# Mutational analysis of an antibody Fv against the cysteine protease Prp

## The target and its site

The target was the ribosomal processing cysteine protease Prp from Tissierellia, possibly one domain of it. Proteases of this family trim a protein of the large ribosomal subunit in certain bacteria.

Target sequence: MTDIYIFKKKDLYYGFEMDGHADFSKENDILCASLSILSMNTPNSIEKICSIDSKDLNLEVRDGYLKMMIDIEKFDETKIRDIQTIIKTFEVGIISLKEVYNKYIEIYYKEV

The site was largely a face of β-strands, with D3, Y5, F7, E17, D19, L59, E60, R62, Y65, K67, M69, I70, Y108 and K110 in strands and M1, N58, D63, G64 and D71 in loops. It therefore offered acidic residues, basic residues and exposed rings close together.

The binder was an antibody Fv. Its residues are always marked heavy or light and numbered sequentially along each chain; unmarked residues belong to the target.

Starting sequence: VH: EVQLVQSGGDLVQPGGSLRLSCAVSGFTISEYFMTWVRQAPGRGLEWVSLIRRSGGTNYADSVKGRFTISRDNSKNTLYLQMNSLRVEDTAVYYCARSPGPDPFDRSFAYWGQGTLVTVSS VL: DIQMTQSPSALSASVGDRVTITCQASQDIVFDLNWYQQKPGKAPKLLIYDTDELQTGVPSRFSGGGSGTDFTFTISSLQPEDIATYYCHQYFFRTQTFGQGTKVELK

The two are predicted to dock like this:
């Protein structure tokens, strides 16, 4: 079971947390690989495409775990828009993955 | 009324095993984050393990691979299976519940009474 | 893992004194810090959650503040019943950690 927590304030995305899978099994290898690339590509893309310093991502990566939280209000509107697009792209991928792996993924939203 | 009633504390030798229980009432155990926290005599608090509403589990590095958190929803009871016990596992063990069912509520608002586990030769 | 360092480890204060305890995180935890009170032989009691939110039933003389890596806990006017050990607790990441505790004594 993988729990995905998406953090929003007034429709703006400022992060997510993925806390997941106990074990790699043969049945779940595709799911685990898909979650890993969807989650890891997000902070990597923000850092490289938006030129955001990695320290501003409040990032932790461990086996089966990733959390990223950005104080987006400290950046200009162009960077904010790009960050929003990248996090929304992650959300789209997770929702699509949940439609295939419904019993293995839960998605939660924190809204302000 | 929310209650968490603990049992299963004992004196065991190093390398032994023990199962702690936390029987709950006033709420459905599967709707909340449930947690184990321990405190060695004269020492501070140490987070041990939690079980998420989904049934996903997390462990402190000091106990990973030796301890297993679980719940029996039909008995409304939380368990901590402790294997390969060490002297440094000697502590009062507390079970605790989150403030509410919100998956973002991760503080420890309700606590059991604690049970002593002593590991000595 | 996140290290949580409390200061001081112990203090003595008189009734009516303002008491301040600090907690420092080894990396940015934004707001995800709680404060607990523990009296001898008792389970801990949640006082403050999410840096500065007062738990229901907790007297208003207790307050919290800070963000990022530096957090404070304040008792505006120490009362005899406030003699206890106080712990900060971070829950920002998967592995949760407590500070080592601060003993508050009356004198």
């Amino acid at each position: 079971m993988t729990d995905i927590y998406i953090f929003k304030k007034k429709d703006l995305y400022y992060g997510f947390e993925m806390d997941g899978h106990a074990d790699f099994s043969k049945e779940n290898d595709i799911l685990c690989a898909s979650l890993s690339i969807l989650s890891m590509n997000t902070p990597n893309s923000i850092e490289k495409i938006c030129s955001i310093d990695s320290k501003d991502l409040n990032l932790e990566v461990r086996d089966g775990y990733l959390k990223m939280m950005i104080d987006i209000e400290k950046f200009d509107e162009t960077k904010i828009r790009d960050i929003q697009t990248i996090i929304k792209t992650f959300e789209v991928g997770i929702i699509s993955l949940k439609e295939v792996y419904n019993k293995y993924i839960e998605i939660y939203y924190k809204e302000v | 009324e929310v209650q968490l009633v603990q049992s299963g504390g004992d004196l065991v030798q190093p390398g032994g095993s023990l199962r702690l229980s936390c029987a709950v009432s006033g709420f459905t155990i599967s709707e909340y984050f449930m947690t184990w926290v321990r405190q060695a005599p004269g020492r501070g608090l140490e987070w041990v393990s939690l079980i998420r509403r989904s049934g996903g589990t997390n462990y402190a590095d000091s106990v990973k691979g030796r301890f297993t958190i679980s719940r029996d929803n039909s008995k409304n009871t939380l368990y901590l299976q402790m294997n390969s016990l060490r002297v440094e596992d000697t502590a009062v063990y507390y079970c605790a519940r989150s403030p509410g069912p919100d998956p973002f509520d991760r503080s420890f608002a309700y606590w059991g009474q604690g049970t002593l586990v002593t590991v000595s030769s | 893992d996140i290290q949580m360092t409390q200061s001081p480890s112990a203090l003595s204060a008189s009734v009516g004194d303002r008491v301040t305890i600090t907690c420092q995180a080894s990396q940015d935890i934004v707001f995800d810090l709680n404060w607990y009170q523990q009296k001898p032989g008792k389970a801990p009691k949640l006082l403050i959650y999410d840096t500065d939110e007062l738990q229901t039933g907790v007297p208003s003389r207790f307050s919290g503040g800070g963000s990022g890596t530096d957090f404070t806990f304040t008792i505006s006017s120490l009362q005899p019943e406030d003699i206890a050990t106080y712990y900060c607790h971070q829950y920002f990441f998967r592995t949760q950690t407590f500070g080592q505790g601060t003993k508050v004594e009356l004198k």

No laboratory measurement was made: the structures were computed, and each effect was called from a structure prediction model's own confidence in the interface.

## Heavy F104→Y + light T95→V

Incorporating heavy F104→Y + light T95→V was predicted to reduce affinity greatly, so the starting design remained the baseline. In that design, heavy F104 (CDR-H3) packed on Y5, F7, Y108, Y109 and K110, while light T95 (CDR-L3) hydrogen-bonded to R62. The mutant gave no dependable pose, so its contacts could not explain the loss or divide it between the mutations. Valine, being nonpolar, could not have kept the side-chain hydrogen bond.

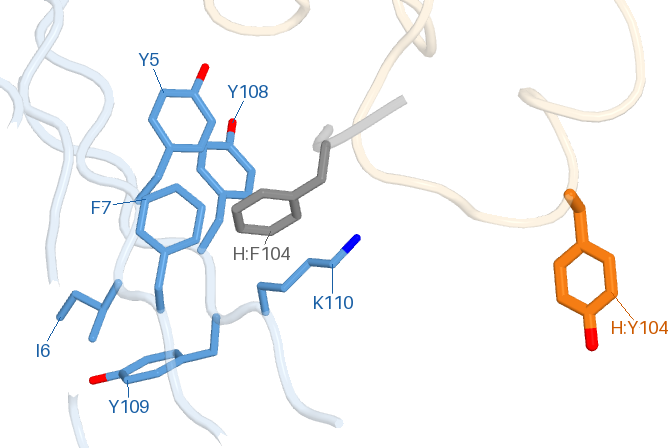
Close-up of heavy F104→Y laid onto the earlier pose, with the old side chain in gray, the new one in orange and target residues including Y5, F7, Y108 and K110 in blue. Throughout, dashed lines are the polar contacts of just the one model drawn; the text follows the consensus of the predictions, so the two can differ.

## Heavy F33→I + heavy R52→K

Here heavy F33→I + heavy R52→K was examined. Predicted binding was enhanced, and this mutant became the baseline. Heavy R52 (CDR-H2) had formed salt bridges with D3 and D19; K52 kept both and packed on D3, though the hydrogen bond to the D19 backbone was lost. Heavy F33 (CDR-H1) had only grazed Y5, and I33 made no steady contact. Lysine probably suited this acidic patch because it preserved the positive charge. The contacts did not fully explain the gain, since heavy R106 also lost its salt bridge with E17, and the two mutations were not separated.

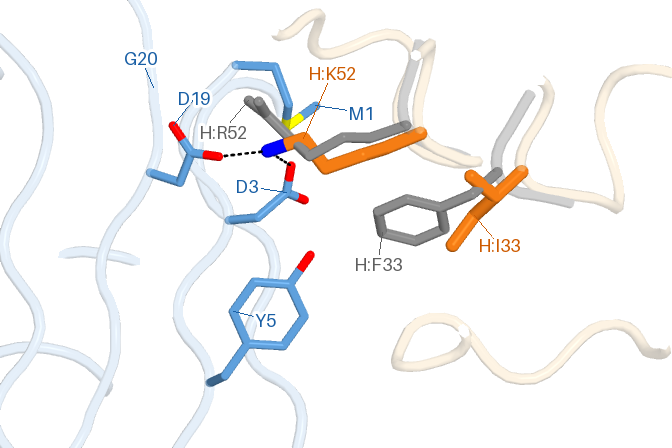
Close-up of heavy R52→K and heavy F33→I, with target residues including D3, Y5 and D19.

## Heavy T57→S + light F92→L

In this model, heavy T57→S + light F92→L appeared to leave the binder much worse at binding the target, and the baseline was retained. Heavy T57 (CDR-H2) had no steady contact with the target. Light F92 (CDR-L3) packed on N58, K67 and M69, and its backbone hydrogen-bonded to K67. No reliable pose was obtained for the mutant. Leucine is greasy but lacks an aromatic ring, which may have mattered here, although the pair left the cause unresolved.

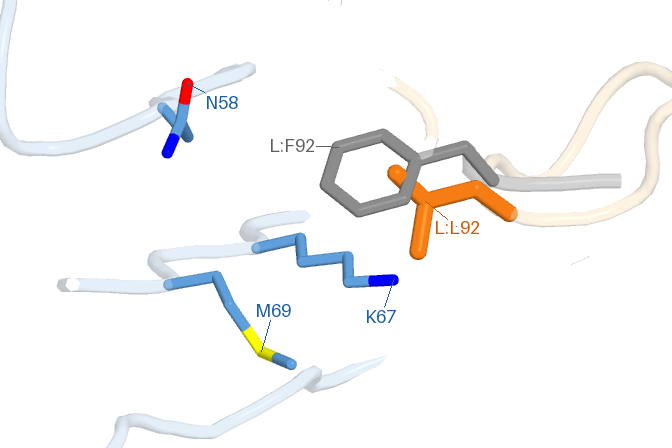
Close-up of light F92→L laid onto the earlier pose, with target residues N58, K67 and M69.

## Heavy S54→W + light R94→Y

The mutant carrying heavy S54→W + light R94→Y was set against the baseline and predicted to be far worse; it was not carried forward. Heavy S54 (CDR-H2) was a small residue packed on M1 and hydrogen-bonded to D3. Light R94 (CDR-L3) formed a salt bridge with D19, reached the backbone of D63 and G64, and packed on Y65. The mutant's placement was too uncertain to interpret. One likely contributor was charge, since tyrosine cannot replace arginine's salt bridge with D19.

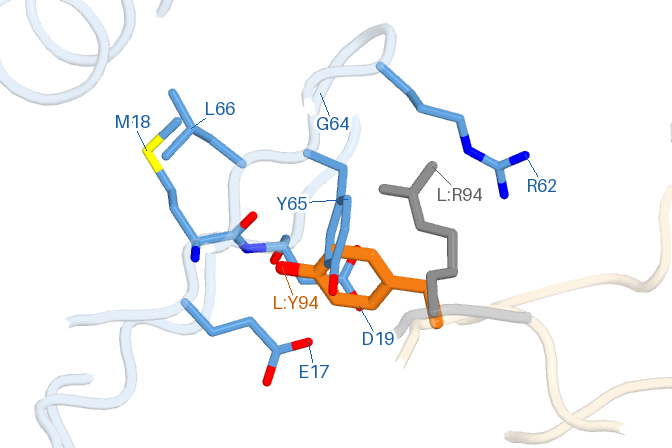
Close-up of light R94→Y laid onto the earlier pose, with target residues including D19, G64 and Y65.

## Heavy F104→Y

The sequence containing heavy F104→Y alone was predicted to bind the target more tightly, and it became the baseline. Heavy F104 had packed on Y5, Y108, Y109 and K110. Y104 packed on Y5, F7, E17 and K110 and also hydrogen-bonded to E17 and K67. Nearby, heavy D102 gained a salt bridge with K110, while heavy D61 lost one with R62. The likely advantage of tyrosine was that it kept the ring and added a polar hydroxyl among charged neighbors.

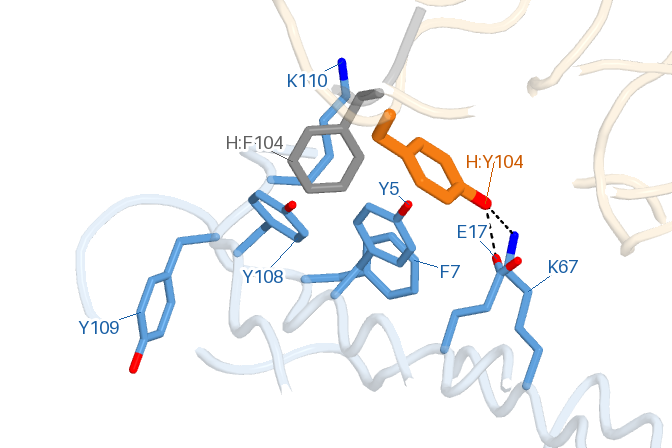
Close-up of heavy F104→Y, with target residues including Y5, F7, E17, K67 and K110.

## Light V30→F + light T95→V

Incorporating light V30→F + light T95→V was predicted to boost affinity, and the double mutant became the baseline. Light V30 (CDR-L1) had only brushed N58 and M69, whereas F30 packed on N58, M69, I70 and D71. Light T95 had already lost its steady contact in the baseline, and V95 made none either. The contacts therefore pointed to the larger, aromatic side chain at light position 30, but the mutations were not tested apart.

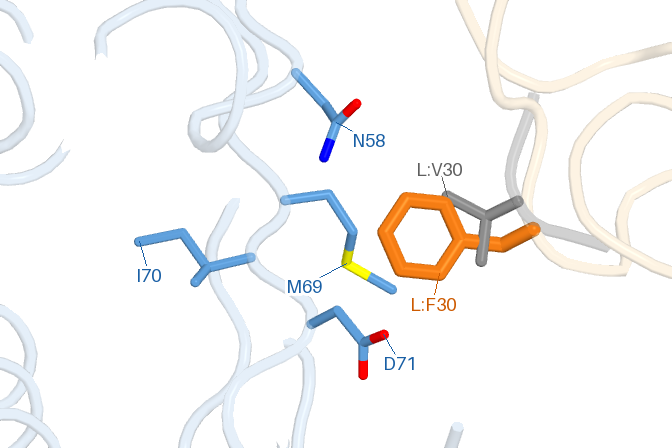
Close-up of light V30→F, with target residues N58, M69, I70 and D71.

## Light F92→S

Here light F92→S was examined. Predicted binding was strongly diminished by it, and the baseline stood. S92 kept the backbone hydrogen bond to K67 but lost all of the packing on N58, K67 and M69. Other contacts went too: heavy N58 no longer hydrogen-bonded to D19, and light F30 no longer packed on I70 and D71. Serine was probably too small and polar to fill the place of the ring.

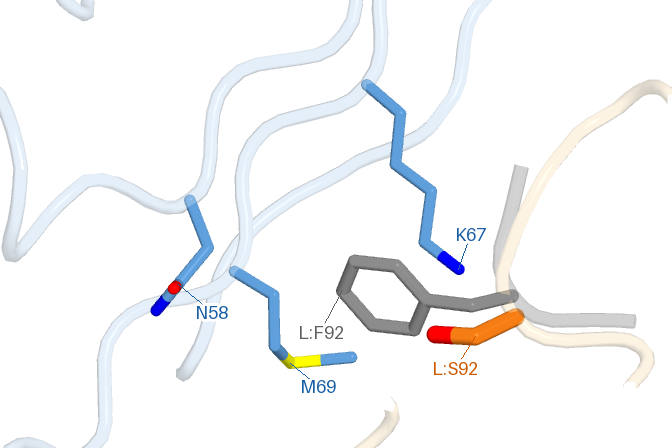
Close-up of light F92→S, with target residues N58, K67 and M69.

## Heavy P103→W

In this model, heavy P103→W appeared to leave the binder no better or worse at binding the target, and the baseline was kept. Heavy P103 (CDR-H3) packed on Y108, and so did W103. The much larger aromatic side chain evidently added no new partner, which fits the unchanged prediction.

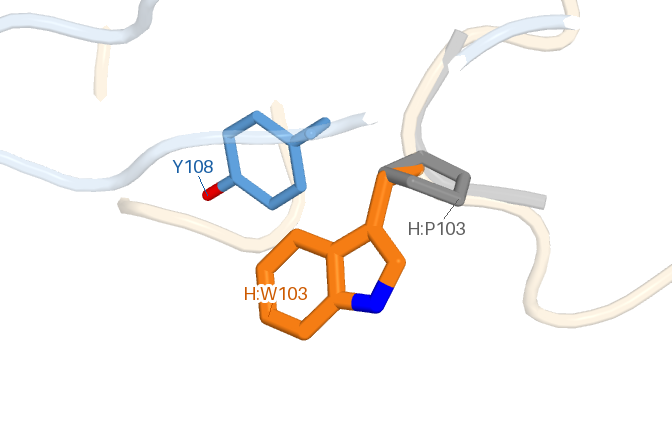
Close-up of heavy P103→W, with target residue Y108.

## Heavy P103→V + heavy Y104→N

The mutant carrying heavy P103→V + heavy Y104→N was compared with the baseline and predicted to be worse, so it was set aside. V103 hardly met Y108. N104 still packed on Y5 and gained a backbone hydrogen bond to K110, but lost its contacts with F7, E17 and K67. The salt bridge between heavy D102 and K110 also disappeared. Asparagine is polar but has no ring, a plausible reason for the lost packing, though the share due to each mutation was unknown.

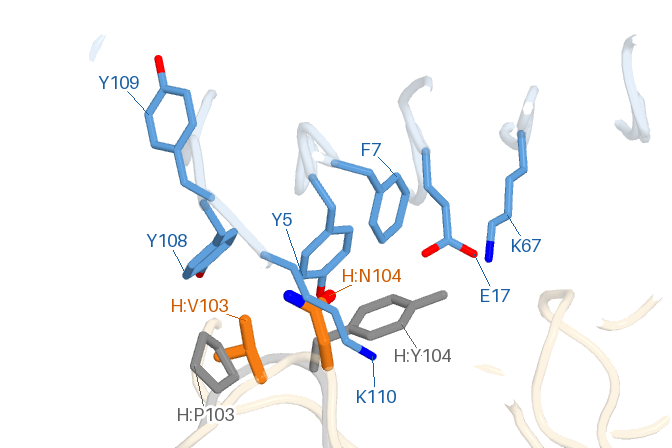
Close-up of heavy Y104→N and heavy P103→V, with target residues including Y5, E17, K67, Y108 and K110.

## Heavy N58→A + light F92→P

The sequence containing heavy N58→A + light F92→P was predicted to bind the target far more loosely, and the baseline did not change. Heavy N58 (CDR-H2) had hydrogen-bonded to D19, which alanine's side chain cannot do. Light F92 had supplied its usual packing on N58, K67 and M69, and proline has no aromatic ring. With no trustworthy pose, the loss could not be assigned to either.

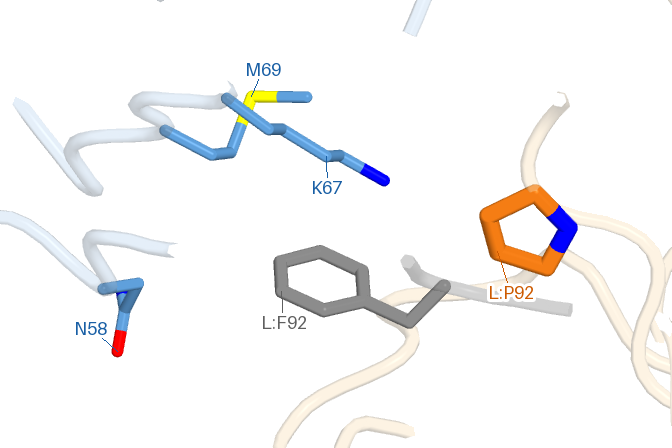
Close-up of light F92→P, with target residues N58, K67 and M69.

## Heavy Y104→K + light D28→N

Incorporating heavy Y104→K + light D28→N was predicted to reduce affinity sharply, leaving the baseline in place. Heavy Y104 combined packing with hydrogen bonds to E17 and K67, while light D28 (CDR-L1) merely skimmed N58. The mutant's pose was not confident. Lysine could in principle pair with E17, but it lacks a ring and would bring positive charge near K67 and K110, a possible source of the loss.

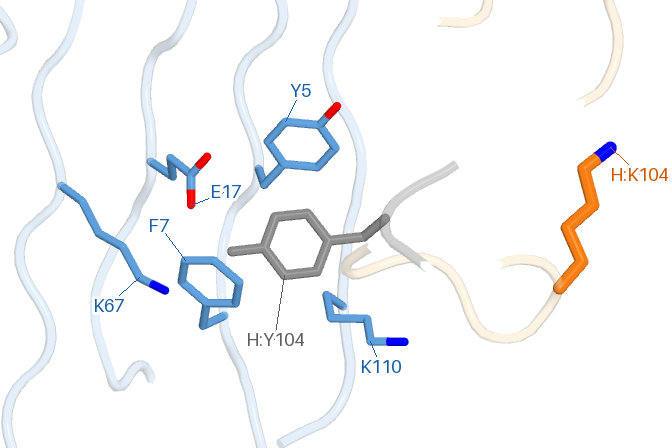
Close-up of heavy Y104→K laid onto the earlier pose, with target residues Y5, F7, E17, K67 and K110.

## Heavy N58→R

Here heavy N58→R was examined. Predicted binding was diminished by it, and the baseline remained. R58 exchanged a hydrogen bond with D19 for salt bridges with E17 and D19. Meanwhile light R94 lost its own salt bridge with D19 and lay close to R62, a like charge. The new arginine probably competed for an acidic partner already in use.

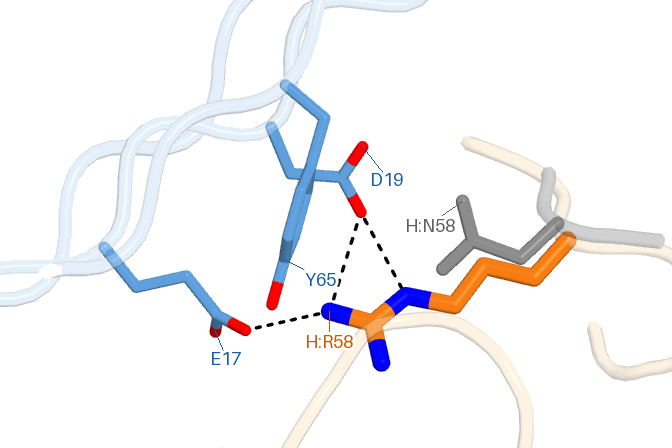
Close-up of heavy N58→R, with target residues E17, D19 and Y65.

## Heavy K52→Y

In this model, heavy K52→Y appeared to leave the binder much worse at binding the target, and the baseline was retained. K52 had formed salt bridges with D3 and D19. Y52 had no well-defined pose, but tyrosine lacks the positive charge those bridges required, which probably contributed.

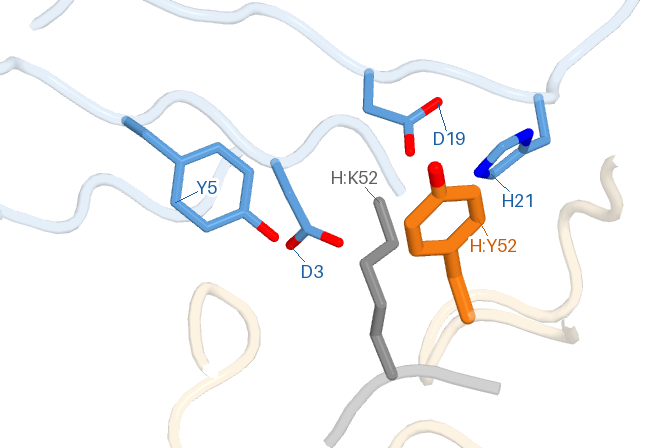
Close-up of heavy K52→Y, with target residues including D3, Y5 and D19.

## Light D28→T

The mutant carrying light D28→T was set beside the baseline and predicted to be far worse, so it was not adopted. T28 touched N58 as lightly as D28 had. The changes lay elsewhere: heavy N58 lost its hydrogen bond to D19, and light F92 and F93 lost their packing on N58. The direct contacts of position 28 did not explain so large an effect.

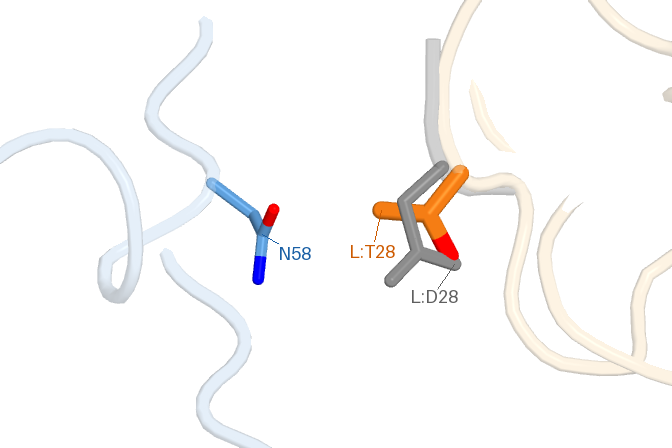
Close-up of light D28→T, with target residue N58.

## Heavy Y104→V + light F92→Y

The sequence containing heavy Y104→V + light F92→Y was predicted to bind the target much more loosely, and the baseline was unchanged. V104 packed only on Y5 and K110, without hydrogen bonds. Y92 kept its backbone hydrogen bond to K67 and its packing on K67 and M69, and its side chain hydrogen-bonded to the N58 backbone. Losses included the salt bridge between heavy D102 and K110 and part of the packing by light F30. Valine's lack of a ring and hydroxyl probably contributed, but the pair did not isolate either position.

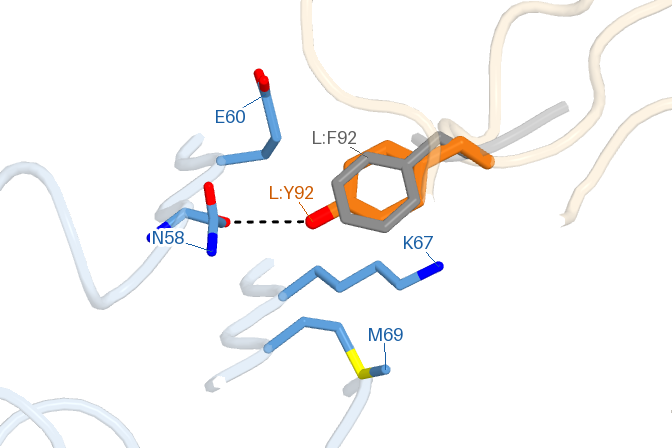
Close-up of light F92→Y, with target residues N58, E60, K67 and M69.

## The final design

The overall best was the last baseline, carrying heavy F33→I, R52→K and F104→Y with light V30→F and T95→V. It was predicted to be far better than the starting design, with a confident interface.

Final sequence: VH: EVQLVQSGGDLVQPGGSLRLSCAVSGFTISEYIMTWVRQAPGRGLEWVSLIKRSGGTNYADSVKGRFTISRDNSKNTLYLQMNSLRVEDTAVYYCARSPGPDPYDRSFAYWGQGTLVTVSS VL: DIQMTQSPSALSASVGDRVTITCQASQDIFFDLNWYQQKPGKAPKLLIYDTDELQTGVPSRFSGGGSGTDFTFTISSLQPEDIATYYCHQYFFRVQTFGQGTKVELK

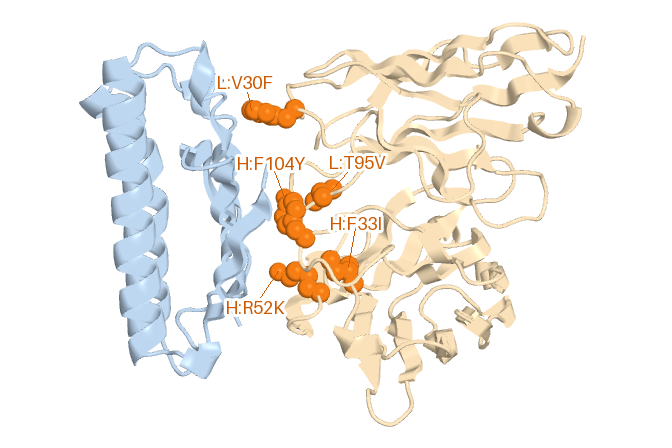
The whole final complex, with the target in pale blue, the binder in pale orange and the side chains that differ from the start as orange spheres.

## What this target wants from a binder

The predictions favored a positive charge at heavy 52, facing D3 and D19: lysine served well, and tyrosine did not. Light R94 also paired with D19, but its replacement was tested only alongside another mutation. At heavy 58, asparagine was preferred to arginine; alanine was tested only in a pair.

Heavy 104 favored an aromatic ring with a hydroxyl, among Y5, F7, E17, K67 and K110. Tyrosine surpassed phenylalanine when tested alone, while asparagine, lysine and valine appeared only in poorer pairs. Light 92 favored phenylalanine against N58, K67 and M69. Serine alone was much worse, and leucine, proline and tyrosine all fell in much poorer pairs.

Phenylalanine at light 30 probably helped by covering N58, M69, I70 and D71, and valine at light 95 was at least tolerated beside it. Heavy 103 gained nothing from greater bulk. Light D28 was best left alone, for reasons the contacts did not reveal. Above all, the predictions advised against removing the ring at light 92, losing the charge at heavy 52, or crowding D19 with another arginine.